Redesigning a minibinder against a putative phage metallopeptidase

The target was a putative phage metallopeptidase domain-containing protein from the Patescibacteria group.

Target sequence: MTKRAAKRAKLEWQRSTDLLTRVCHLVVACDLGYIRANRIFCYESTGAKTRAYARIWGLNRIWQRTLGTEPAYILEVISEKFNKLSLRDRDHILIHELLHIPKNFSGALVPHKRKGGVNEKRVRLLYQQVNKIARQQ

Starting binder sequence: MKKEMLKFLDELEKIVKSLMKEENPDGKKNKKKLSQIVSILVALWGKVSGEELYNVDVSDYSYEEALELIEEIKKKVKE

The predicted pose of the binder on its target:
């Protein structure tokens, strides 16, 4: 018998400046200039009960109106899973999440299920830009 | 980590200086590109200083002010 039946891992969030720095690099390298980096809030979490490596949250229009604020997004990585990935796979996941941000940066999310939205081919093409810049340096 | 940040800041500085040398640096297209870089600089300032600047209008920055912000971030990285 395990102590897990008596205790459960607690979900915790920590702001991640390293993640924000990587996001900034990707925005430049992938030419995603419509993404306002100063409105992206990056977190690392532990204890999350999800199969995902990362997830993105939009500050929707009614909250923007209520709080008198501009659009914003939270980018979260699940540390236990994300930190075990290669740097290449980490960048693929981050690019994937960033593509959920629409070009009007509205606080809404582009669904990954829709045609013309987030897809793996686009993620690979954008990652090629990151790799290309690193080699030229 | 500090080395990579300084290298990235040098890259951003190069972009800003390149925009200053454009035929119409104050045109809408180039000022929009400048504001995109400034949004990144504001984010990096929050990282290095621990002081988030969430009420900044990134469109109000001049090229000279963006370059000054880059230098201020570099100073913080080196502290």
């Amino acid at each position: 018998m395990t102590k897990r039946a008596a205790k459960r891992a607690k979900l915790e969030w920590q702001r991640s400046t390293d993640l924000l720095t990587r996001v900034c690099h990707l925005v430049v390298a992938c030419d995603l200039g419509y993404i306002r980096a100063n409105r992206i809030f990056c977190y690392e979490s532990t204890g999350a009960k999800t199969r995902a490596y990362a997830r993105i949250w939009g500050l929707n229009r009614i909250w923007q109106r209520t709080l008198g604020t501009e659009p914003a997004y939270i980018l979260e990585v699940i540390s236990e899973k994300f930190n075990k990935l290669s740097l290449r796979d980490r960048d693929h996941i981050l690019i994937h999440e960033l593509l959920h941000i629409p070009k009007n940066f509205s606080g809404a999310l582009v669904p990954h299920k829709r045609k013309g939205g987030v897809n793996e081919k686009r993620v690979r093409l954008l990652y090629q830009q990151v790799n290309k810049i690193a080699r030229q340096q | 980590m500090k080395k990579e940040m300084l290298k990235f800041l040098d890259e951003l500085e190069k972009i800003v200086k390149s925009l200053m040398k454009e035929e119409n640096p104050d045109g809408k297209k180039n000022k929009k590109k400048l504001s995109q870089i400034v949004s990144i600089l504001v984010a990096l300032w929050g990282k290095v200083s621990g002081e988030e600047l969430y009420n900044v209008d990134v469109s109000d920055y001049s090229y000279e002010e963006a370059l000054e912000l880059i230098e201020e971030i570099k100073k913080k990285v080196k502290e």

Every structure and ranking here came from computed predictions of the interface, and none from measurement.

Round 1 made three replacements in the binder: F8M, I40R and L44R. F8, on helix 1, lay against target C24, H25 and V28, while on helix 2, I40 rested on target C24 and L44 grazed it. The variant ranked far worse than the starting design, which remained the baseline, the best design so far. It could not be placed reliably on the target. Two arginines in a largely nonpolar contact probably cost a good deal, although their effect could not be separated from losing the ring.

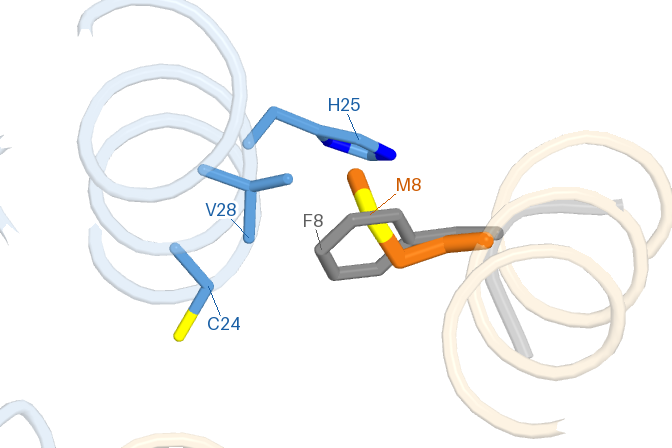
F8M is laid onto the earlier pose beside target C24, H25 and V28, with the old side chain gray, the new one orange and target residues blue. Dashes in these pictures mark polar contacts in a single prediction; the text goes by what most predictions agree on, which may be fewer bonds.

Round 2 combined F8Y and I40L, both at positions touching target C24, with K47L on helix 2. K47 had contacted target T17 and T21, hydrogen bonding to T17 and forming a salt bridge with D18. This design also ranked far worse. Its pose was too uncertain to give contacts, and the round alone could not show which replacement was responsible.

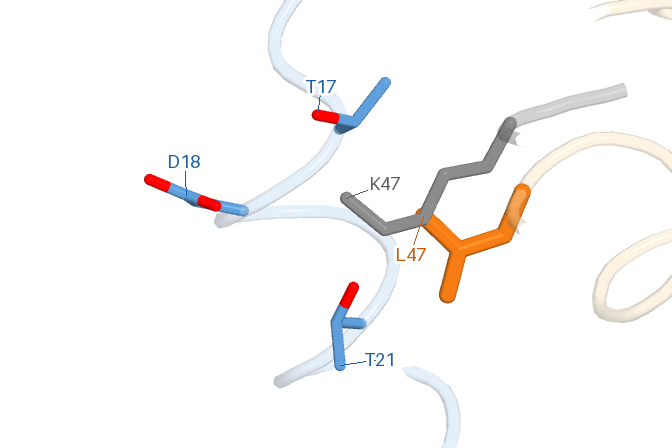
K47L is shown with target T17, D18 and T21.

Round 3 tried K47L alone, removing the amine that bonded to target T17 and D18. It ranked better and became the baseline. L47 lay against target T17, L20 and T21, while binder Q36 lost its hydrogen bond to the backbone of target G33. A long, charged side chain was apparently unnecessary here, perhaps because its polar bonds did not repay the cost of shedding water and holding still. The result also pointed to F8Y, I40L or both as the trouble in round 2.

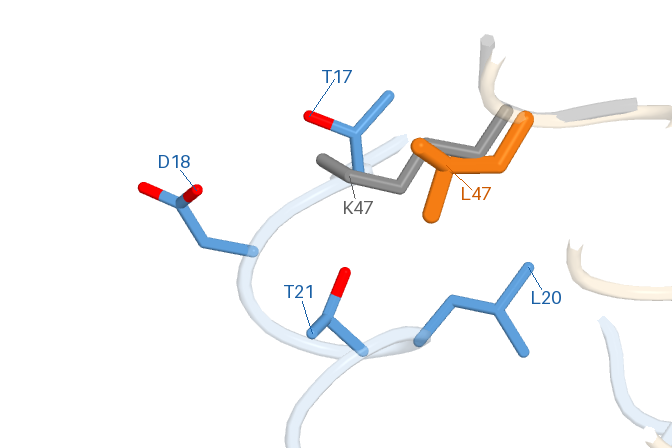
K47L appears beside target T17, D18, L20 and T21.

Round 4 paired M1Q, at the binder's amino terminus, with L12K on helix 1. M1 had only brushed target D18, and L12 had done the same to target V28. The pair ranked far worse and gave no dependable pose. Such light contacts did not explain the drop. L12 may have helped hold the binder's own helices together, a job that suits lysine poorly.

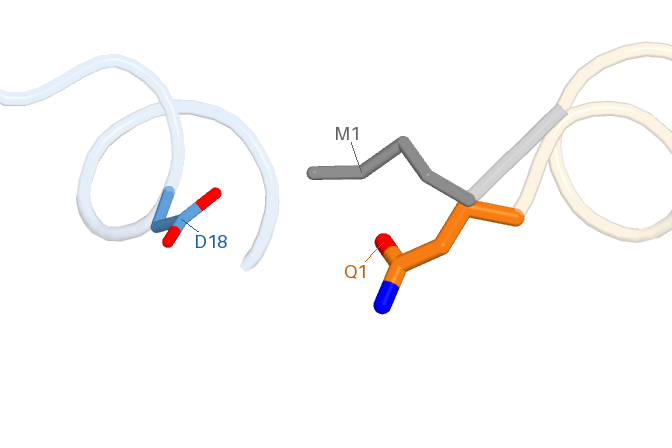
M1Q is shown near target D18.

Round 5 made the single replacement F8G, deleting the side chain that covered target C24, H25 and V28. The ranking was far worse, and the model could no longer place the binder with confidence. Glycine offers no side chain to bury and tends to destabilize helices, so both the interface and helix 1 may have suffered.

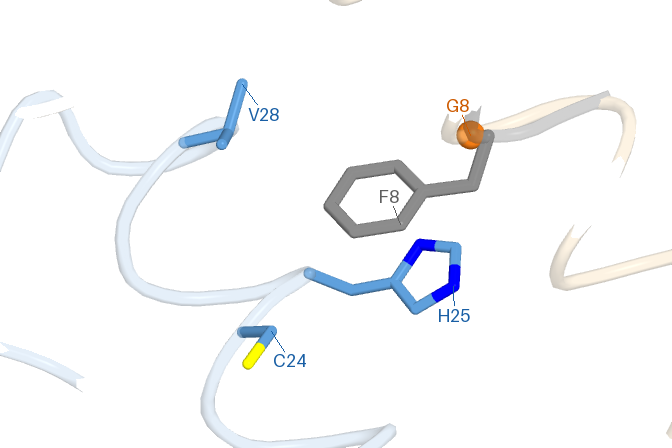
F8G is laid onto the earlier pose next to target C24, H25 and V28.

Round 6 introduced V56W in a binder loop, where valine had made glancing contact with target N38. It ranked worse than the baseline. Despite its size, tryptophan still only skimmed N38, although binder Y54 gained a backbone hydrogen bond to target R39. These contacts did not account for the decline.

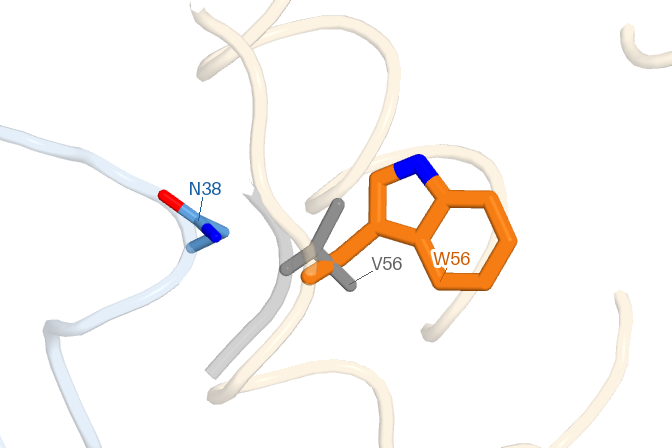
V56W is shown with target N38.

Round 7 tested F8Q, exchanging the ring on target C24, H25 and V28 for a polar amide. The variant ranked far worse, with no trustworthy pose. Glutamine is comfortable in a helix, so the simplest reading of this round and F8G together was that the patch needed phenylalanine's broad nonpolar surface.

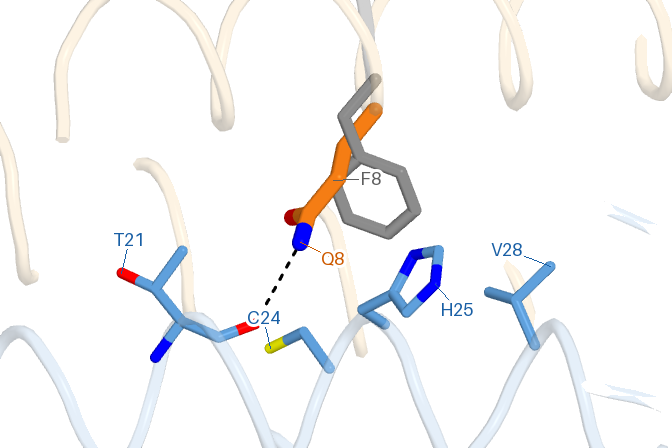
F8Q appears with target T21, C24, H25 and V28.

Round 8 made the replacement L47A, shortening the side chain that met target T17, L20 and T21. This ranked far better and was carried forward. A47 touched only T17. Elsewhere, binder M5 gained contact with target T21 and binder I40 with target A37, while binder K7, A43 and L44 lost contact with target Q137, A37 and C24, respectively. The progression from lysine to leucine to alanine suggested that space was limited here, and that a small, helix-favoring residue let the binder settle more comfortably.

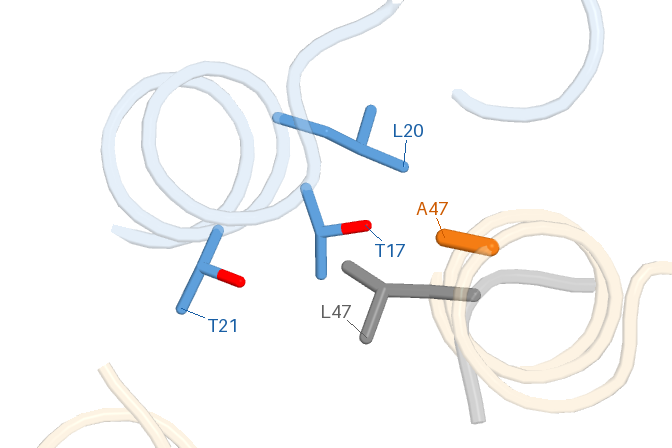
L47A is shown against target T17, L20 and T21.

In round 9, Y61F removed a hydroxyl from a binder loop residue that had no persistent contact with the target. The ranking was about the same, and the baseline kept tyrosine. Phenylalanine made no lasting contact either, so the hydroxyl probably mattered little to the interface.

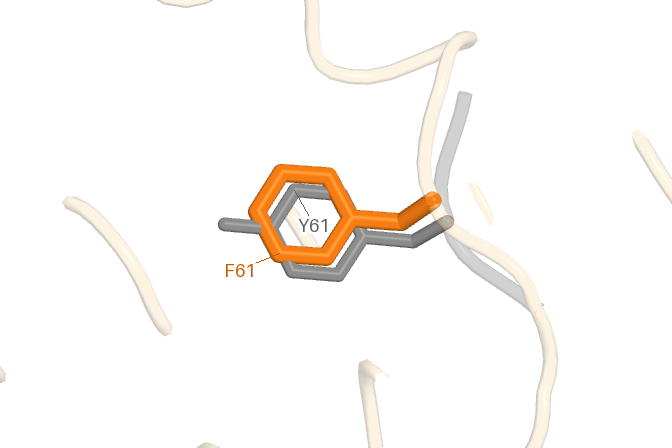
Y61F is shown with no target residue close enough to draw.

Round 10 made the replacement K14R on helix 1, where lysine had no regular partner on the target. The design ranked about level with the baseline and was not kept. Arginine likewise stayed out of the interface and preserved the positive charge, which probably explained the indifference.

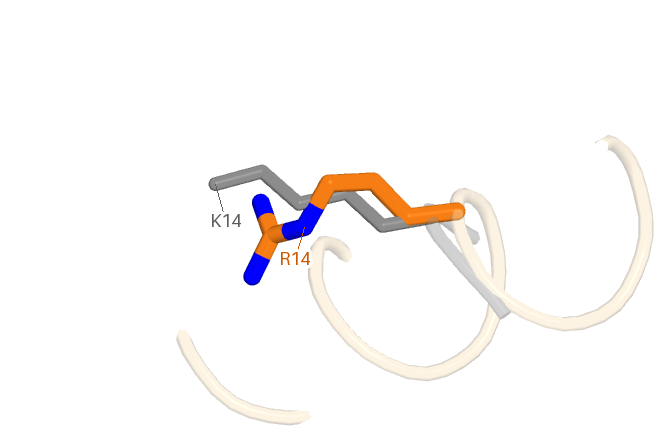
K14R appears without any target residue near enough to include.

Round 11 changed two helix 2 residues with I40R and A43L. Binder I40 had rested on target C24 and A37, and A43 on target L20 and N38. Together the replacements ranked far worse, leaving no reliable pose. Burying a charge at position 40 and crowding position 43 were both plausible causes. I40R had also featured in round 1, but neither round isolated it.

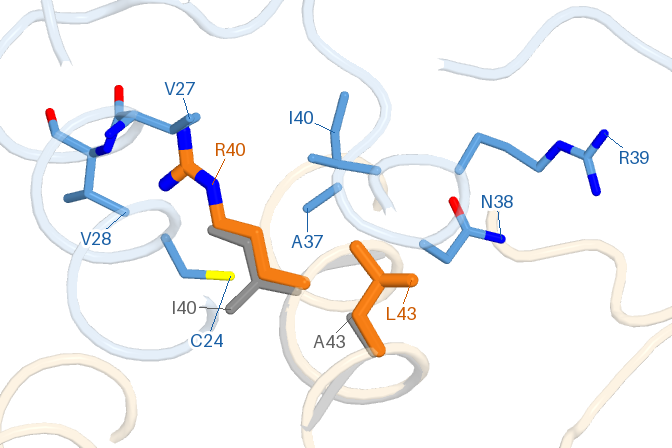
I40R and A43L are laid onto the earlier pose among target C24, V27, V28, A37, N38, R39 and I40.

Round 12 combined F8L, E11D and A43V. F8 had covered target C24, H25 and V28, its helix 1 neighbor E11 had grazed H25, and A43 had met target L20 and N38. The combination ranked worse. L8 kept C24 and H25 but lost V28, D11 had no sustained contact, and V43 added target A37 to alanine's partners. Reduced coverage at position 8 fitted the earlier results, but aspartate and valine are also poorer helix formers than the residues they replaced, so the cause remained open.

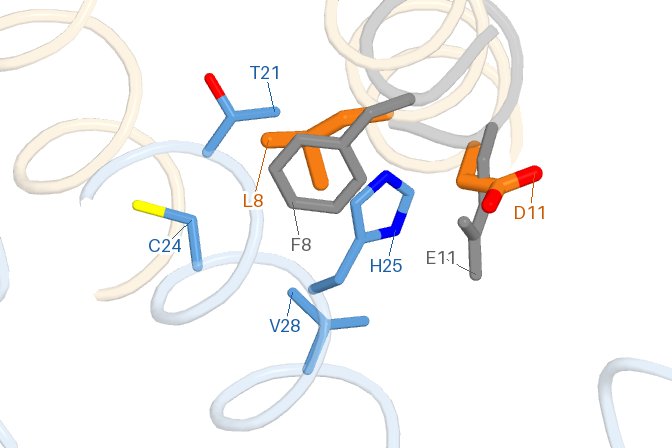
F8L and E11D are shown with target T21, C24, H25 and V28.

Round 13 paired Y54I in a binder loop with E65Q on helix 3. Y54 had lightly touched target R39, and E65 had no consistent target contact. The pair ranked better, and both replacements entered the baseline. I54 still only brushed R39 and Q65 remained out of contact, so the interface neither explained the gain nor showed which replacement produced it.

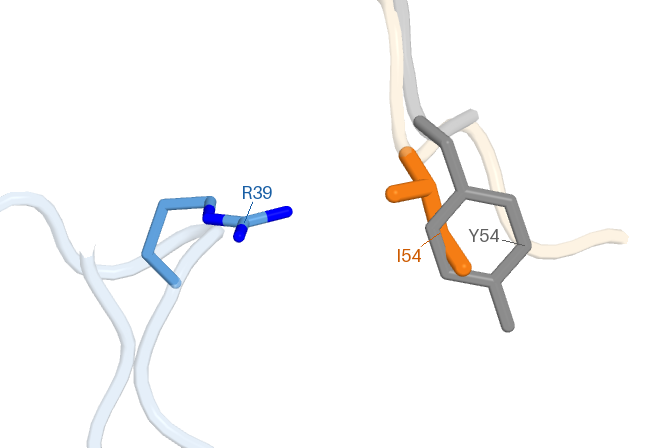
Y54I is shown beside target R39.

Round 14 tried Q36E on helix 2, where glutamine had lain against target G33 and, in this baseline, again hydrogen bonded to its backbone. The ranking was essentially unchanged, so glutamine stayed. E36 kept the contact but lost the bond, as expected of a carboxylate that cannot donate one. Binder S39 traded its packing against target N38 for hydrogen bonds to that residue's backbone and side chain, and binder A43 gained contact with target A37. These gains may have offset the loss, or the original bond may have counted for little.

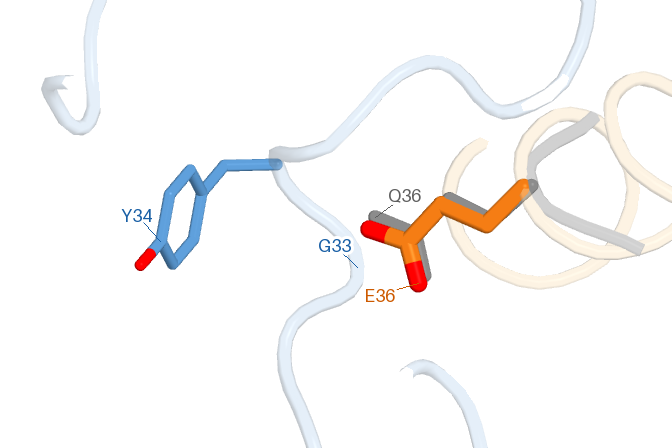
Q36E appears next to target G33 and Y34.

Round 15 combined Q36K with A43N, altering the residue bonded to target G33 and the one seated on target L20 and N38. The result ranked far worse. K36 scarcely reached G33. N43 kept alanine's contacts and added hydrogen bonds to target R15 and the backbones of target A37 and I40. Binder M5 shifted from target T21 to T17, binder F8 picked up T21, and binder S39 exchanged its hydrogen bond to the target A37 backbone for simple packing. The new bonds may not have repaid the cost of burying a larger, polar residue at position 43, though lysine near an arginine-bearing target loop could also have been responsible.

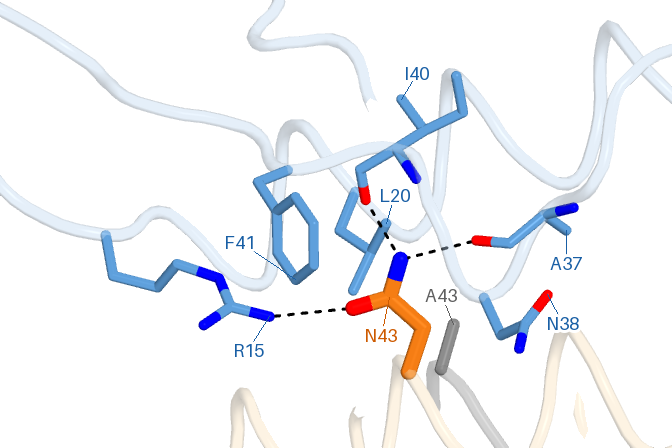
A43N is shown among target R15, L20, A37, N38, I40 and F41.

Round 16 brought together I15K, Q36H and S59T. On helix 1, I15 had skimmed target V28, while Q36 had bonded to target G33 and the loop residue S59 had no stable target contact. This design ranked better, and all three replacements were kept. H36 stayed against G33 and hydrogen bonded to the backbones of both target G33 and I35, whereas K15 and T59 were as peripheral as their predecessors. Binder S39, A43 and L44 gained packing with target R36, A37 and C24, respectively, while binder M1, A43 and L44 lost it with target D18, N38 and L20. Histidine's added hold on the loop was a plausible reason for the gain, but it was not tested alone.

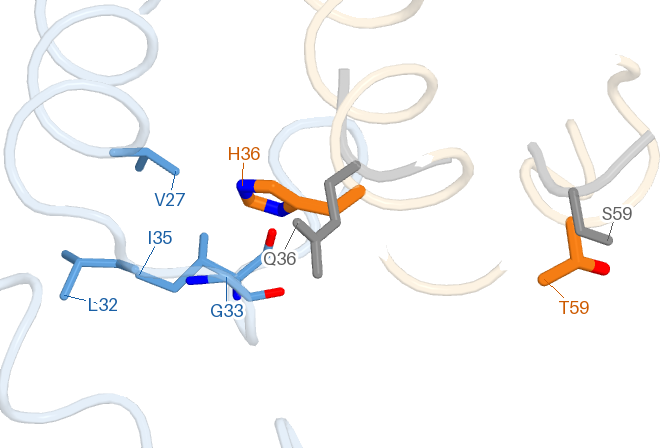
Q36H and S59T are shown with target V27, L32, G33 and I35.

Round 17 made the replacement V42I on helix 2, where valine had leaned on target N38. It ranked about the same, and the baseline stood. I42 kept that contact, and binder I54 gained one with target F41. The position seemed to have room for an extra carbon without benefiting from it.

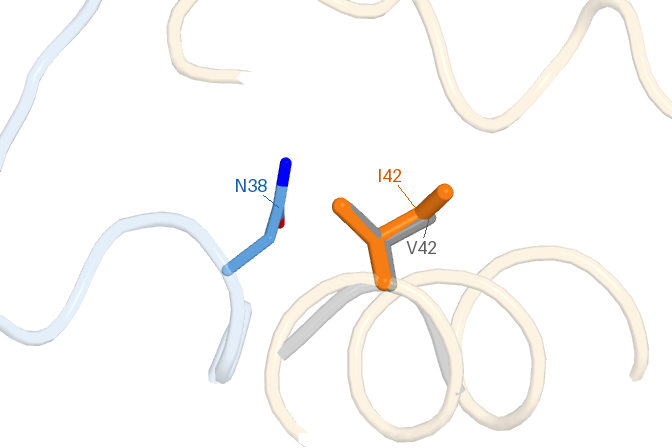
V42I is shown against target N38.

The best design overall came from round 16 and carried I15K, Q36H, K47A, Y54I, S59T and E65Q relative to the start. It ranked far better than the starting design, and its interface was predicted with confidence.

Final binder sequence: MKKEMLKFLDELEKKVKSLMKEENPDGKKNKKKLSHIVSILVALWGAVSGEELINVDVTDYSYEQALELIEEIKKKVKE

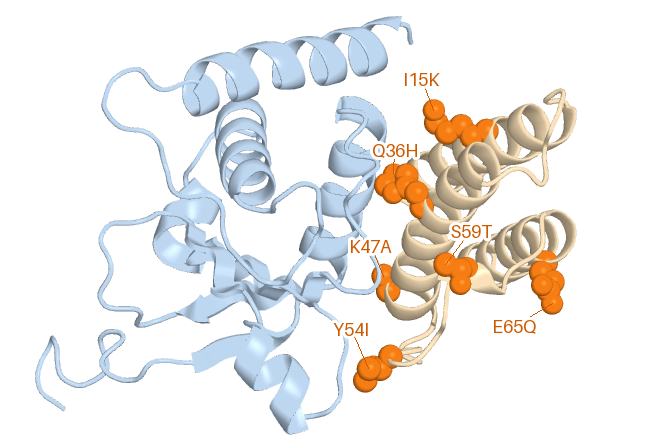
The whole final complex is shown with the target pale blue, the binder pale orange and the side chains that differ from the start as orange spheres.

The predictions favored a binder that laid nonpolar side chains on the target helix from T17 to V28 and made hydrogen bonds to the backbone of the following loop. The clearest preferences were phenylalanine at binder position 8, covering target C24, H25 and V28, and a small residue at position 47, where alanine outranked leucine and lysine. The best design also kept hydrophobic I40 and L44 against target C24, and a small A43 against target L20 and A37, although these positions were only changed in combinations.

Along the target loop, the favored design used binder H36 to bond with G33 and I35, and binder S39 to bond with A37 and N38. Either valine or isoleucine suited position 42. Binder E52 formed a salt bridge with target R15, but like S39 it was never replaced.

The predictions argued against glycine or a polar amide at binder position 8 and tryptophan at 56. More tentatively, they disfavored positive charge at 12, 40 and 44 and anything larger than alanine at 43. Extra contacts alone did not ensure a better ranking, and matching each side chain's size and polarity to its site appeared to matter more.